# Antibody swaps against a strand-rich surface of a Cyclophyllidea protein

The surface covered by the antibody Fv consisted mainly of β-strands, with adjoining loops and a little helix, and it mixed charged side chains with nonpolar ones. It belonged to an expressed conserved protein from Cyclophyllidea. All structures and all changes in binding were computed, and none was measured.

Target sequence: MALIYVHFEYREASQTEPIQEIVNRYLDEKKLLLERPQSVAEYQPLTRILVSVDSEYVDKFIDEINQFEFIAVKKHA

Starting Fv: VH: QVQLVQSGAEVKKPGASVKVSCKAFGYTSTNVYTHWVRQAPGQGLEWVGWIYFEKGETRYAQKFQGRVTMTRDTSISTAYMELSRLRSDDTAVYYCAREDTLDTDDPESWGQGTMVTVSS VL: DIQMTQSPSSVSASVGDRVTIACQASQYIYLLVNWYQQRPGKAPQLLIYAADHLQSGVPSRFSGSGSGTDFTLTINSLQPEDFATYYCQQEDDYPYTFGGGTKLEIK

Binder residues carry the prefix H: for the heavy chain or L: for the light chain, and target residues have no prefix. Numbering is sequential along each chain and follows no antibody scheme. Each design was made from, and compared with, the best one so far, called the incumbent.

## H:T104A, L:Y30W and L:Y94G

In the variant with H:T104A, L:Y30W and L:Y94G, predicted recognition of the target was poorer. The swaps removed a hydroxyl from CDR-H3, enlarged a ring in CDR-L1 and deleted one from CDR-L3. Neither this design nor the starting Fv could be placed reliably on the target, so contacts could not explain the loss.

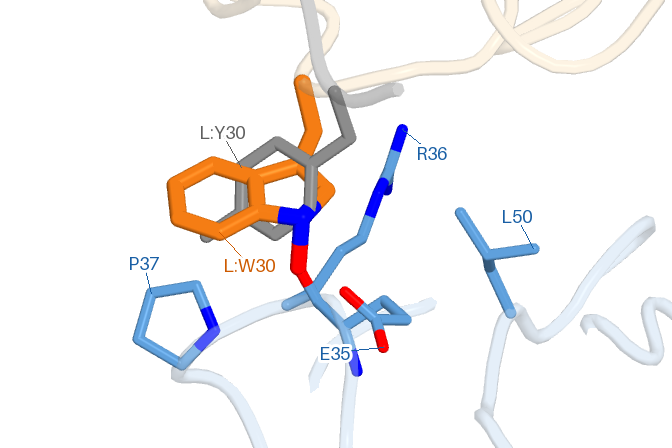
L:Y30W near E35, R36, P37 and L50, with the old side chain gray, the new one orange and target residues blue. In every panel, a dashed line is a polar contact in that particular model; the discussion ignores those that don't recur across predictions.

## L:D92R

L:D92R, compared with the incumbent, was predicted to reduce affinity. A short acidic side chain in CDR-L3 became long and basic. The binding mode remained uncertain, and either charge or size could have been responsible.

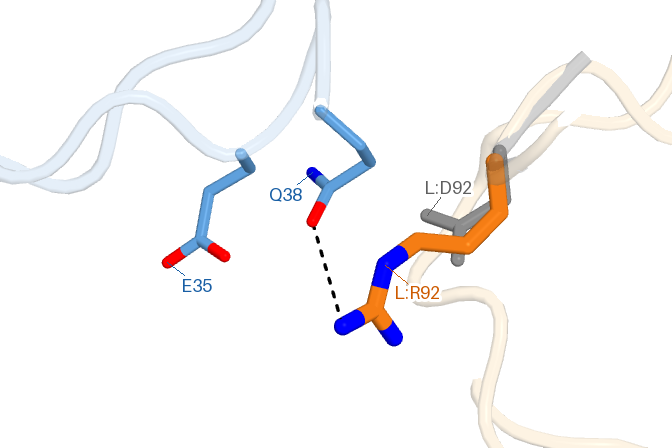
L:D92R with E35 and Q38, the old binder superimposed on the new pose.

## L:Y94L

The computed verdict on L:Y94L was a probable loss in affinity. Leucine kept this CDR-L3 position hydrophobic but lacked tyrosine's flat ring and hydroxyl, which suggested that nonpolar bulk alone was insufficient.

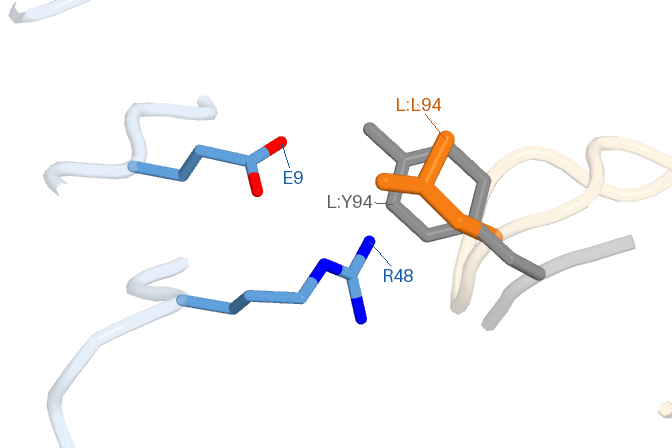
L:Y94L beside E9 and R48.

## H:R59K, L:D92Q and L:Y94H

With H:R59K, L:D92Q and L:Y94H, modelled recognition was weaker. CDR-H2 kept its positive charge, while CDR-L3 lost a carboxylate and received a smaller ring. The effect could not be assigned to any one swap.

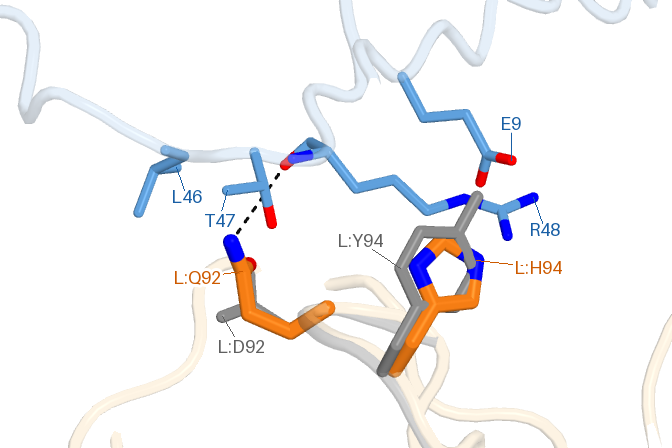
L:D92Q and L:Y94H with E9, L46, T47 and R48, the old binder superimposed on the new pose.

## L:Y30N, L:H53K and L:E91D

L:Y30N, L:H53K and L:E91D together were predicted to preserve affinity. They put a small amide in CDR-L1, a flexible base in CDR-L2 and a shorter acid in CDR-L3. Tolerance of each swap could not be distinguished from effects that cancelled, and the starting Fv remained the incumbent.

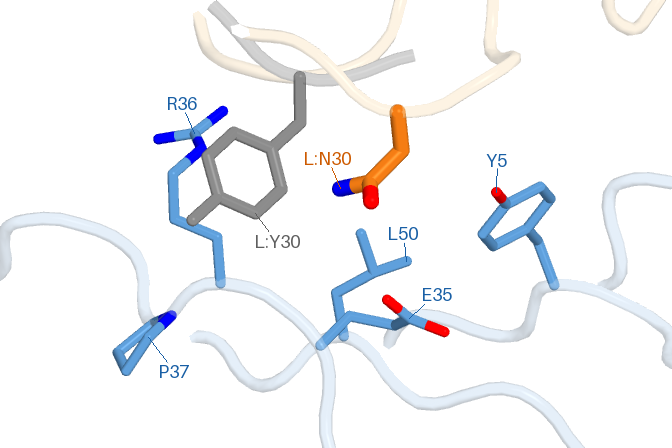
L:Y30N with Y5, E35, R36, P37 and L50.

## L:L31R, L:Y49W and L:D92E

For L:L31R, L:Y49W and L:D92E, the prediction was a likely drop in affinity. A nonpolar CDR-L1 residue became charged, a framework ring grew, and the CDR-L3 acid lengthened. No dependable structure showed which mattered.

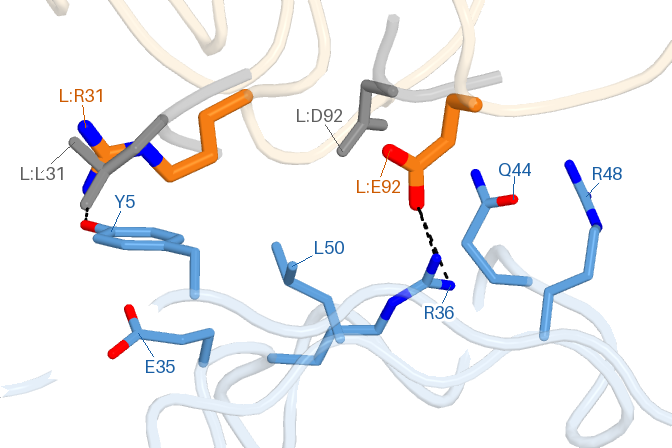
L:D92E and L:L31R with Y5, E35, R36, Q44, R48 and L50.

## H:E99F, L:Y30E and L:H53I

The variant carrying H:E99F, L:Y30E and L:H53I was expected to recognize the target less well. CDR-H3 traded an acid for an aromatic ring, CDR-L1 did the reverse, and CDR-L2 became more hydrophobic. Their separate contributions were unresolved.

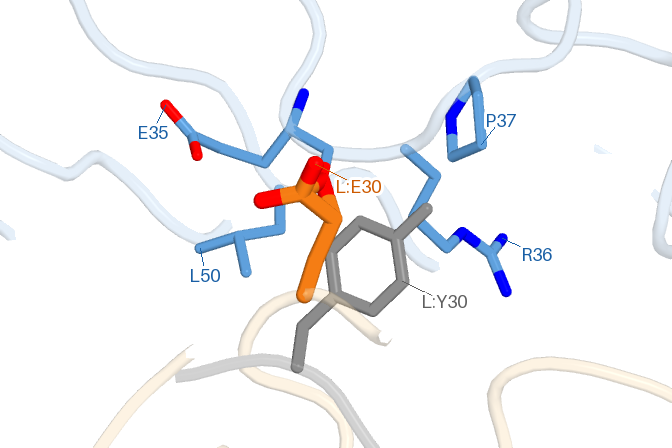
L:Y30E near E35, R36, P37 and L50.

## H:Y52R, H:T104I and L:L32R

Relative to the incumbent, H:Y52R, H:T104I and L:L32R lowered predicted affinity. Arginines replaced uncharged residues in CDR-H2 and CDR-L1, and CDR-H3 lost a hydroxyl. Burying a charge is generally costly, but the complex was too uncertain to show whether that happened.

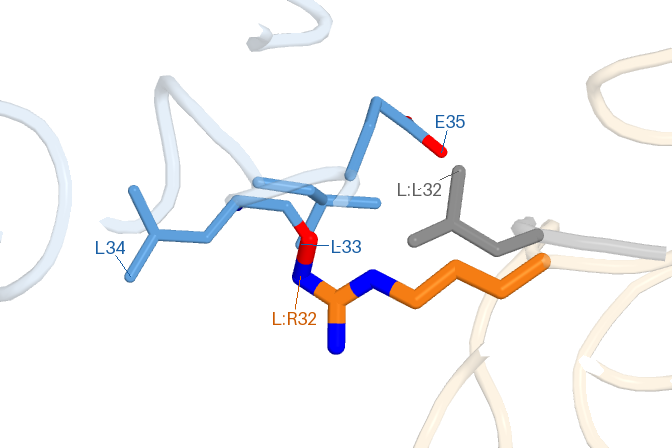
L:L32R with target residues L33, L34 and E35, the old binder superimposed on the new pose.

## L:E91L

L:E91L was computed as a probable loss in affinity. Leucine replaced a CDR-L3 carboxylate with a branched hydrocarbon. A polar interaction may have been lost, although no partner could be assigned with confidence.

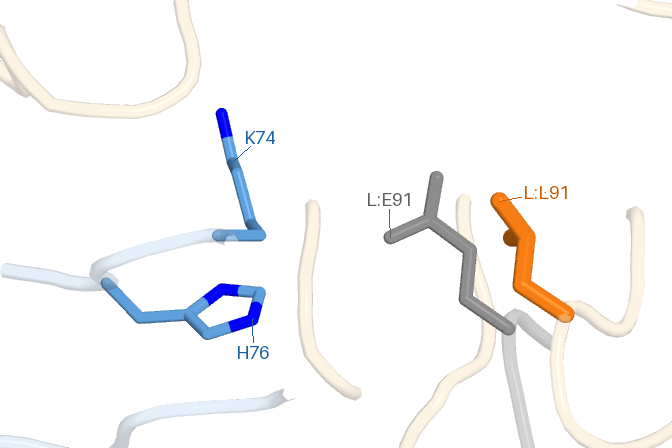
L:E91L beside target residues K74 and H76.

## H:Y33F, H:T104S and L:Y94L

In the design with H:Y33F, H:T104S and L:Y94L, predicted recognition was poorer. The heavy-chain swaps removed a hydroxyl from CDR-H1 and a methyl group from CDR-H3. L:Y94L had been unfavorable alone and might have accounted for the result.

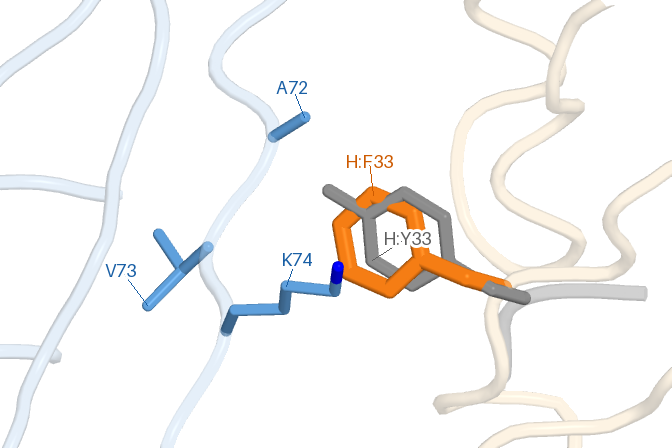
H:Y33F with A72, V73 and K74.

## L:Y94G

L:Y94G on its own was predicted to reduce affinity. Glycine removed the entire side chain, which plausibly cost packing surface and loosened CDR-L3.

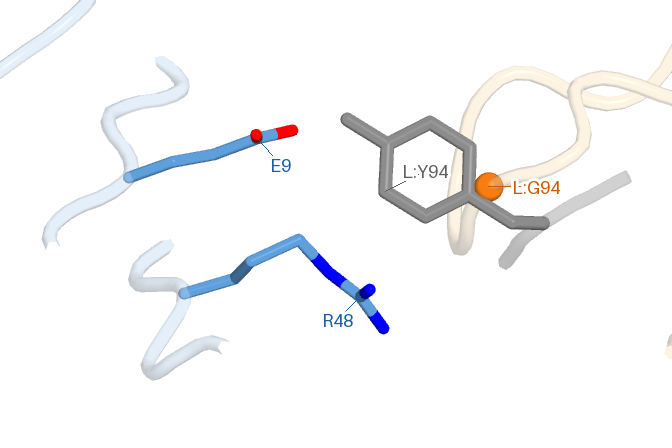
L:Y94G beside E9 and R48.

## L:Y94I

The computed reading of L:Y94I was a likely loss in affinity. Isoleucine, leucine and glycine had each fallen short of tyrosine, suggesting that its ring, its hydroxyl or both were useful.

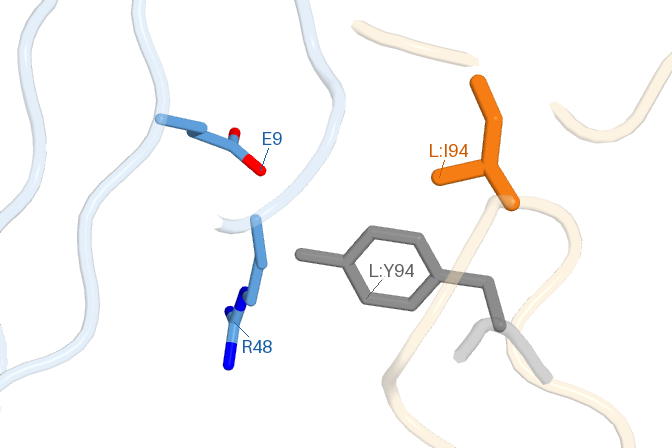
L:Y94I beside E9 and R48.

## H:T101E, H:T104L and L:D92Q

In the variant with H:T101E, H:T104L and L:D92Q, modelled recognition was weaker. CDR-H3 gained an acid and a larger nonpolar residue, while CDR-L3 lost a charge. As in every design so far, the binding mode was too uncertain to explain the result, and the starting Fv remained the incumbent.

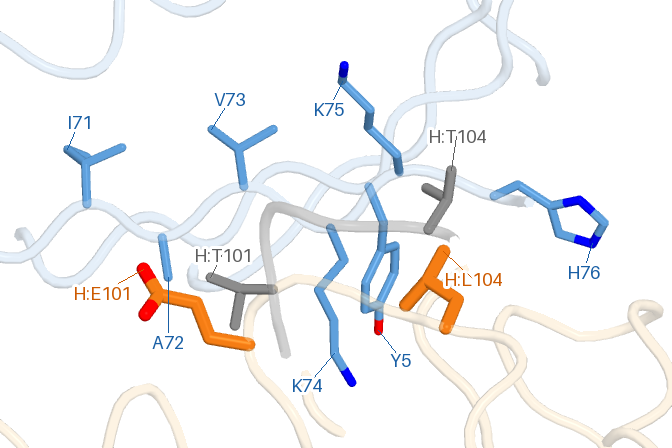
H:T101E and H:T104L with Y5 and the target stretch from I71 to H76.

## L:Y49V

L:Y49V, compared with the starting Fv, was predicted to enhance affinity greatly, and this design became the incumbent. The swap replaced a framework ring next to CDR-L2 with a small branched side chain, and the Fv now took up a defined position on the target. CDR-L1 lay against target residues Y5, E35, L50 and H76, while the heavy-chain loops formed hydrogen bonds with the backbone of F68, I71, V73 and K75.

L:V49 only grazed H76 and A77 at the target's C-terminus, so its own contacts did not explain so large a gain. The smaller residue may have helped neighboring loops settle in this sequence background.

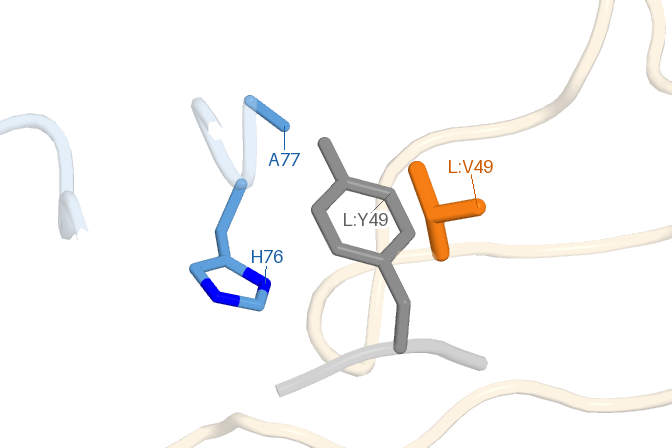
L:Y49V beside target residues H76 and A77.

## H:Y33I, H:K55L and L:Y30E

The prediction for H:Y33I, H:K55L and L:Y30E was a large loss in affinity. In the incumbent, H:Y33 rested on A72 and hydrogen-bonded to the V73 backbone, while H:K55 bonded to the backbone of F68 and I71. L:Y30 lay against Y5, E35 and L50 and bonded to the E35 backbone.

The variant had no reliable placement. Isoleucine and leucine cannot form side-chain hydrogen bonds, and glutamate might have been repelled by E35, but none of these causes was isolated.

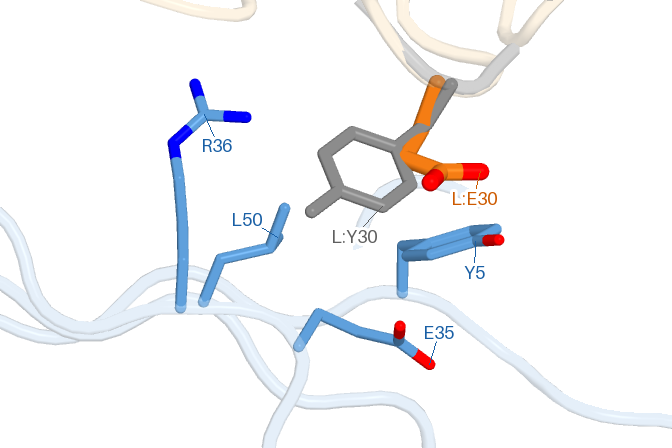
L:Y30E with Y5, E35, R36 and L50, the variant superimposed on the earlier design's pose.

## L:L31F

With L:L31F, modelled recognition was far poorer. The CDR-L1 leucine had packed against Y5, and the binding mode became uncertain without it. The larger, rigid ring may not have fitted the same space.

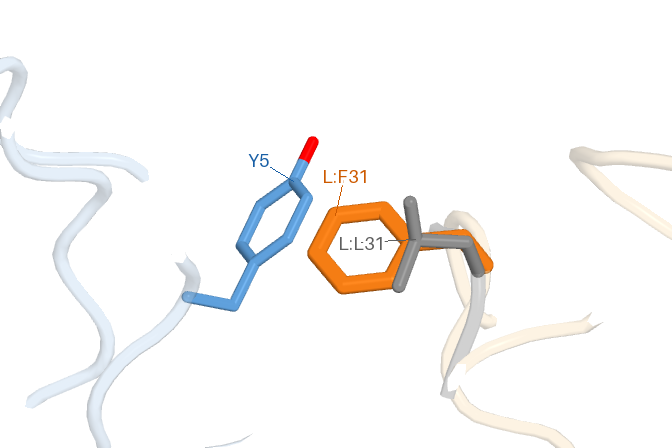
L:L31F beside Y5, the variant superimposed on the earlier design's pose.

## L:L32V

L:L32V, compared with the incumbent, was predicted to reduce affinity sharply. This CDR-L1 leucine had contacted target residues Y5, L50 and H76, whereas the variant could not be placed with confidence. Valine was perhaps too short to span that patch. The L:Y49V design remained the incumbent.

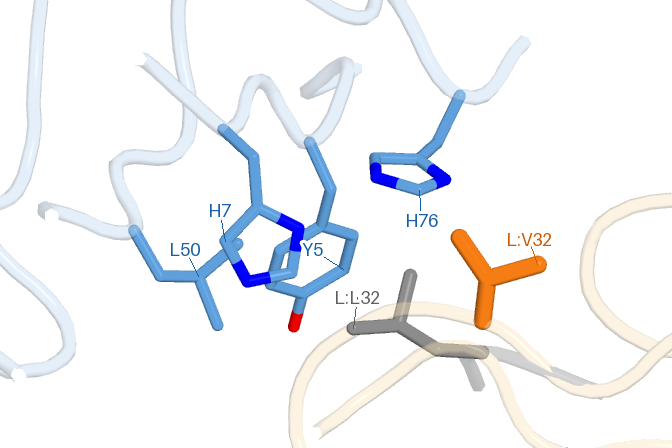
L:L32V with Y5, H7, L50 and H76, the variant superimposed on the earlier design's pose.

## H:E57N, H:T101S and L:V49Y

The computed verdict on H:E57N, H:T101S and L:V49Y was a probable gain in affinity, and all three were kept. In CDR-H2, H:E57 had formed a salt bridge with R11. H:N57 instead lay against F70 and hydrogen-bonded to its backbone, a role suited to an amide that can both donate and accept. In CDR-H3, H:S101 retained threonine's backbone-to-backbone bond with K75. The restored L:Y49 packed against A77, which valine had only brushed.

Elsewhere, H:W50 gained packing with E9, H:K55 a hydrogen bond to N66, and H:R59 one to Q44. H:T104 lost contact with K75 and A77, and L:L32 with Y5. The interface appeared to have shifted, and no single swap could be credited.

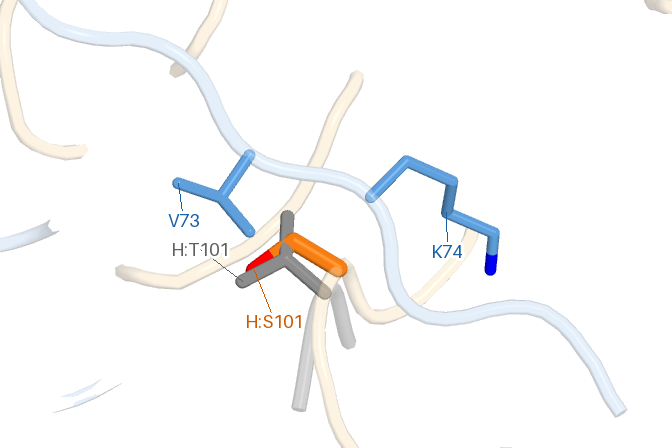
H:T101S beside V73 and K74.

## The Fv carrying H:E57N and H:T101S

That design was the best overall, with far better predicted binding than the start and a moderately confident interface. Because L:Y49 had been restored, it differed from the start only by H:E57N and H:T101S.

Final Fv: VH: QVQLVQSGAEVKKPGASVKVSCKAFGYTSTNVYTHWVRQAPGQGLEWVGWIYFEKGNTRYAQKFQGRVTMTRDTSISTAYMELSRLRSDDTAVYYCAREDSLDTDDPESWGQGTMVTVSS VL: DIQMTQSPSSVSASVGDRVTIACQASQYIYLLVNWYQQRPGKAPQLLIYAADHLQSGVPSRFSGSGSGTDFTLTINSLQPEDFATYYCQQEDDYPYTFGGGTKLEIK

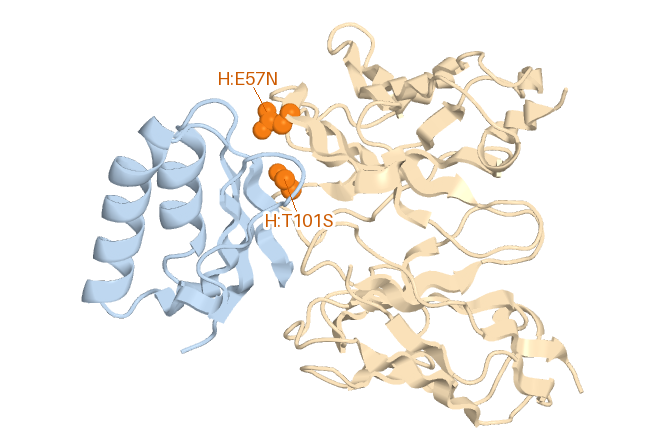
The whole final complex, with the target pale blue, the binder pale orange and side chains that differ from the start as orange spheres.

## What the predictions favored

Along the target's C-terminal stretch, the predictions favored aromatic packing combined with hydrogen bonds to the backbone. H:Y33, H:W50 and H:Y52 gathered around A72, while H:Y33, H:K55, H:N57 and H:S101 bonded to the main chain. Charged target residues met opposite charges, pairing K74 with H:E99, E9 with H:R59, R36 with L:D92, and R48 with L:D93. Most of these roles rested on modelled contacts and were not tested by single swaps.

In the light chain, the favored arrangement placed L:Y30 and the leucines L:L31 and L:L32 over the patch formed by Y5, L50 and H76. L:Y94 packed against E9 and R48 and hydrogen-bonded to E9, which may explain why its replacements fared worse.

The predictions argued against phenylalanine at L:31, valine at L:32, leucine at L:91, arginine at L:92, and glycine, leucine or isoleucine at L:94. The preference at L:49 appeared to depend on context, since valine greatly improved predicted binding in the starting Fv, yet the best design carried tyrosine alongside H:N57 and H:S101.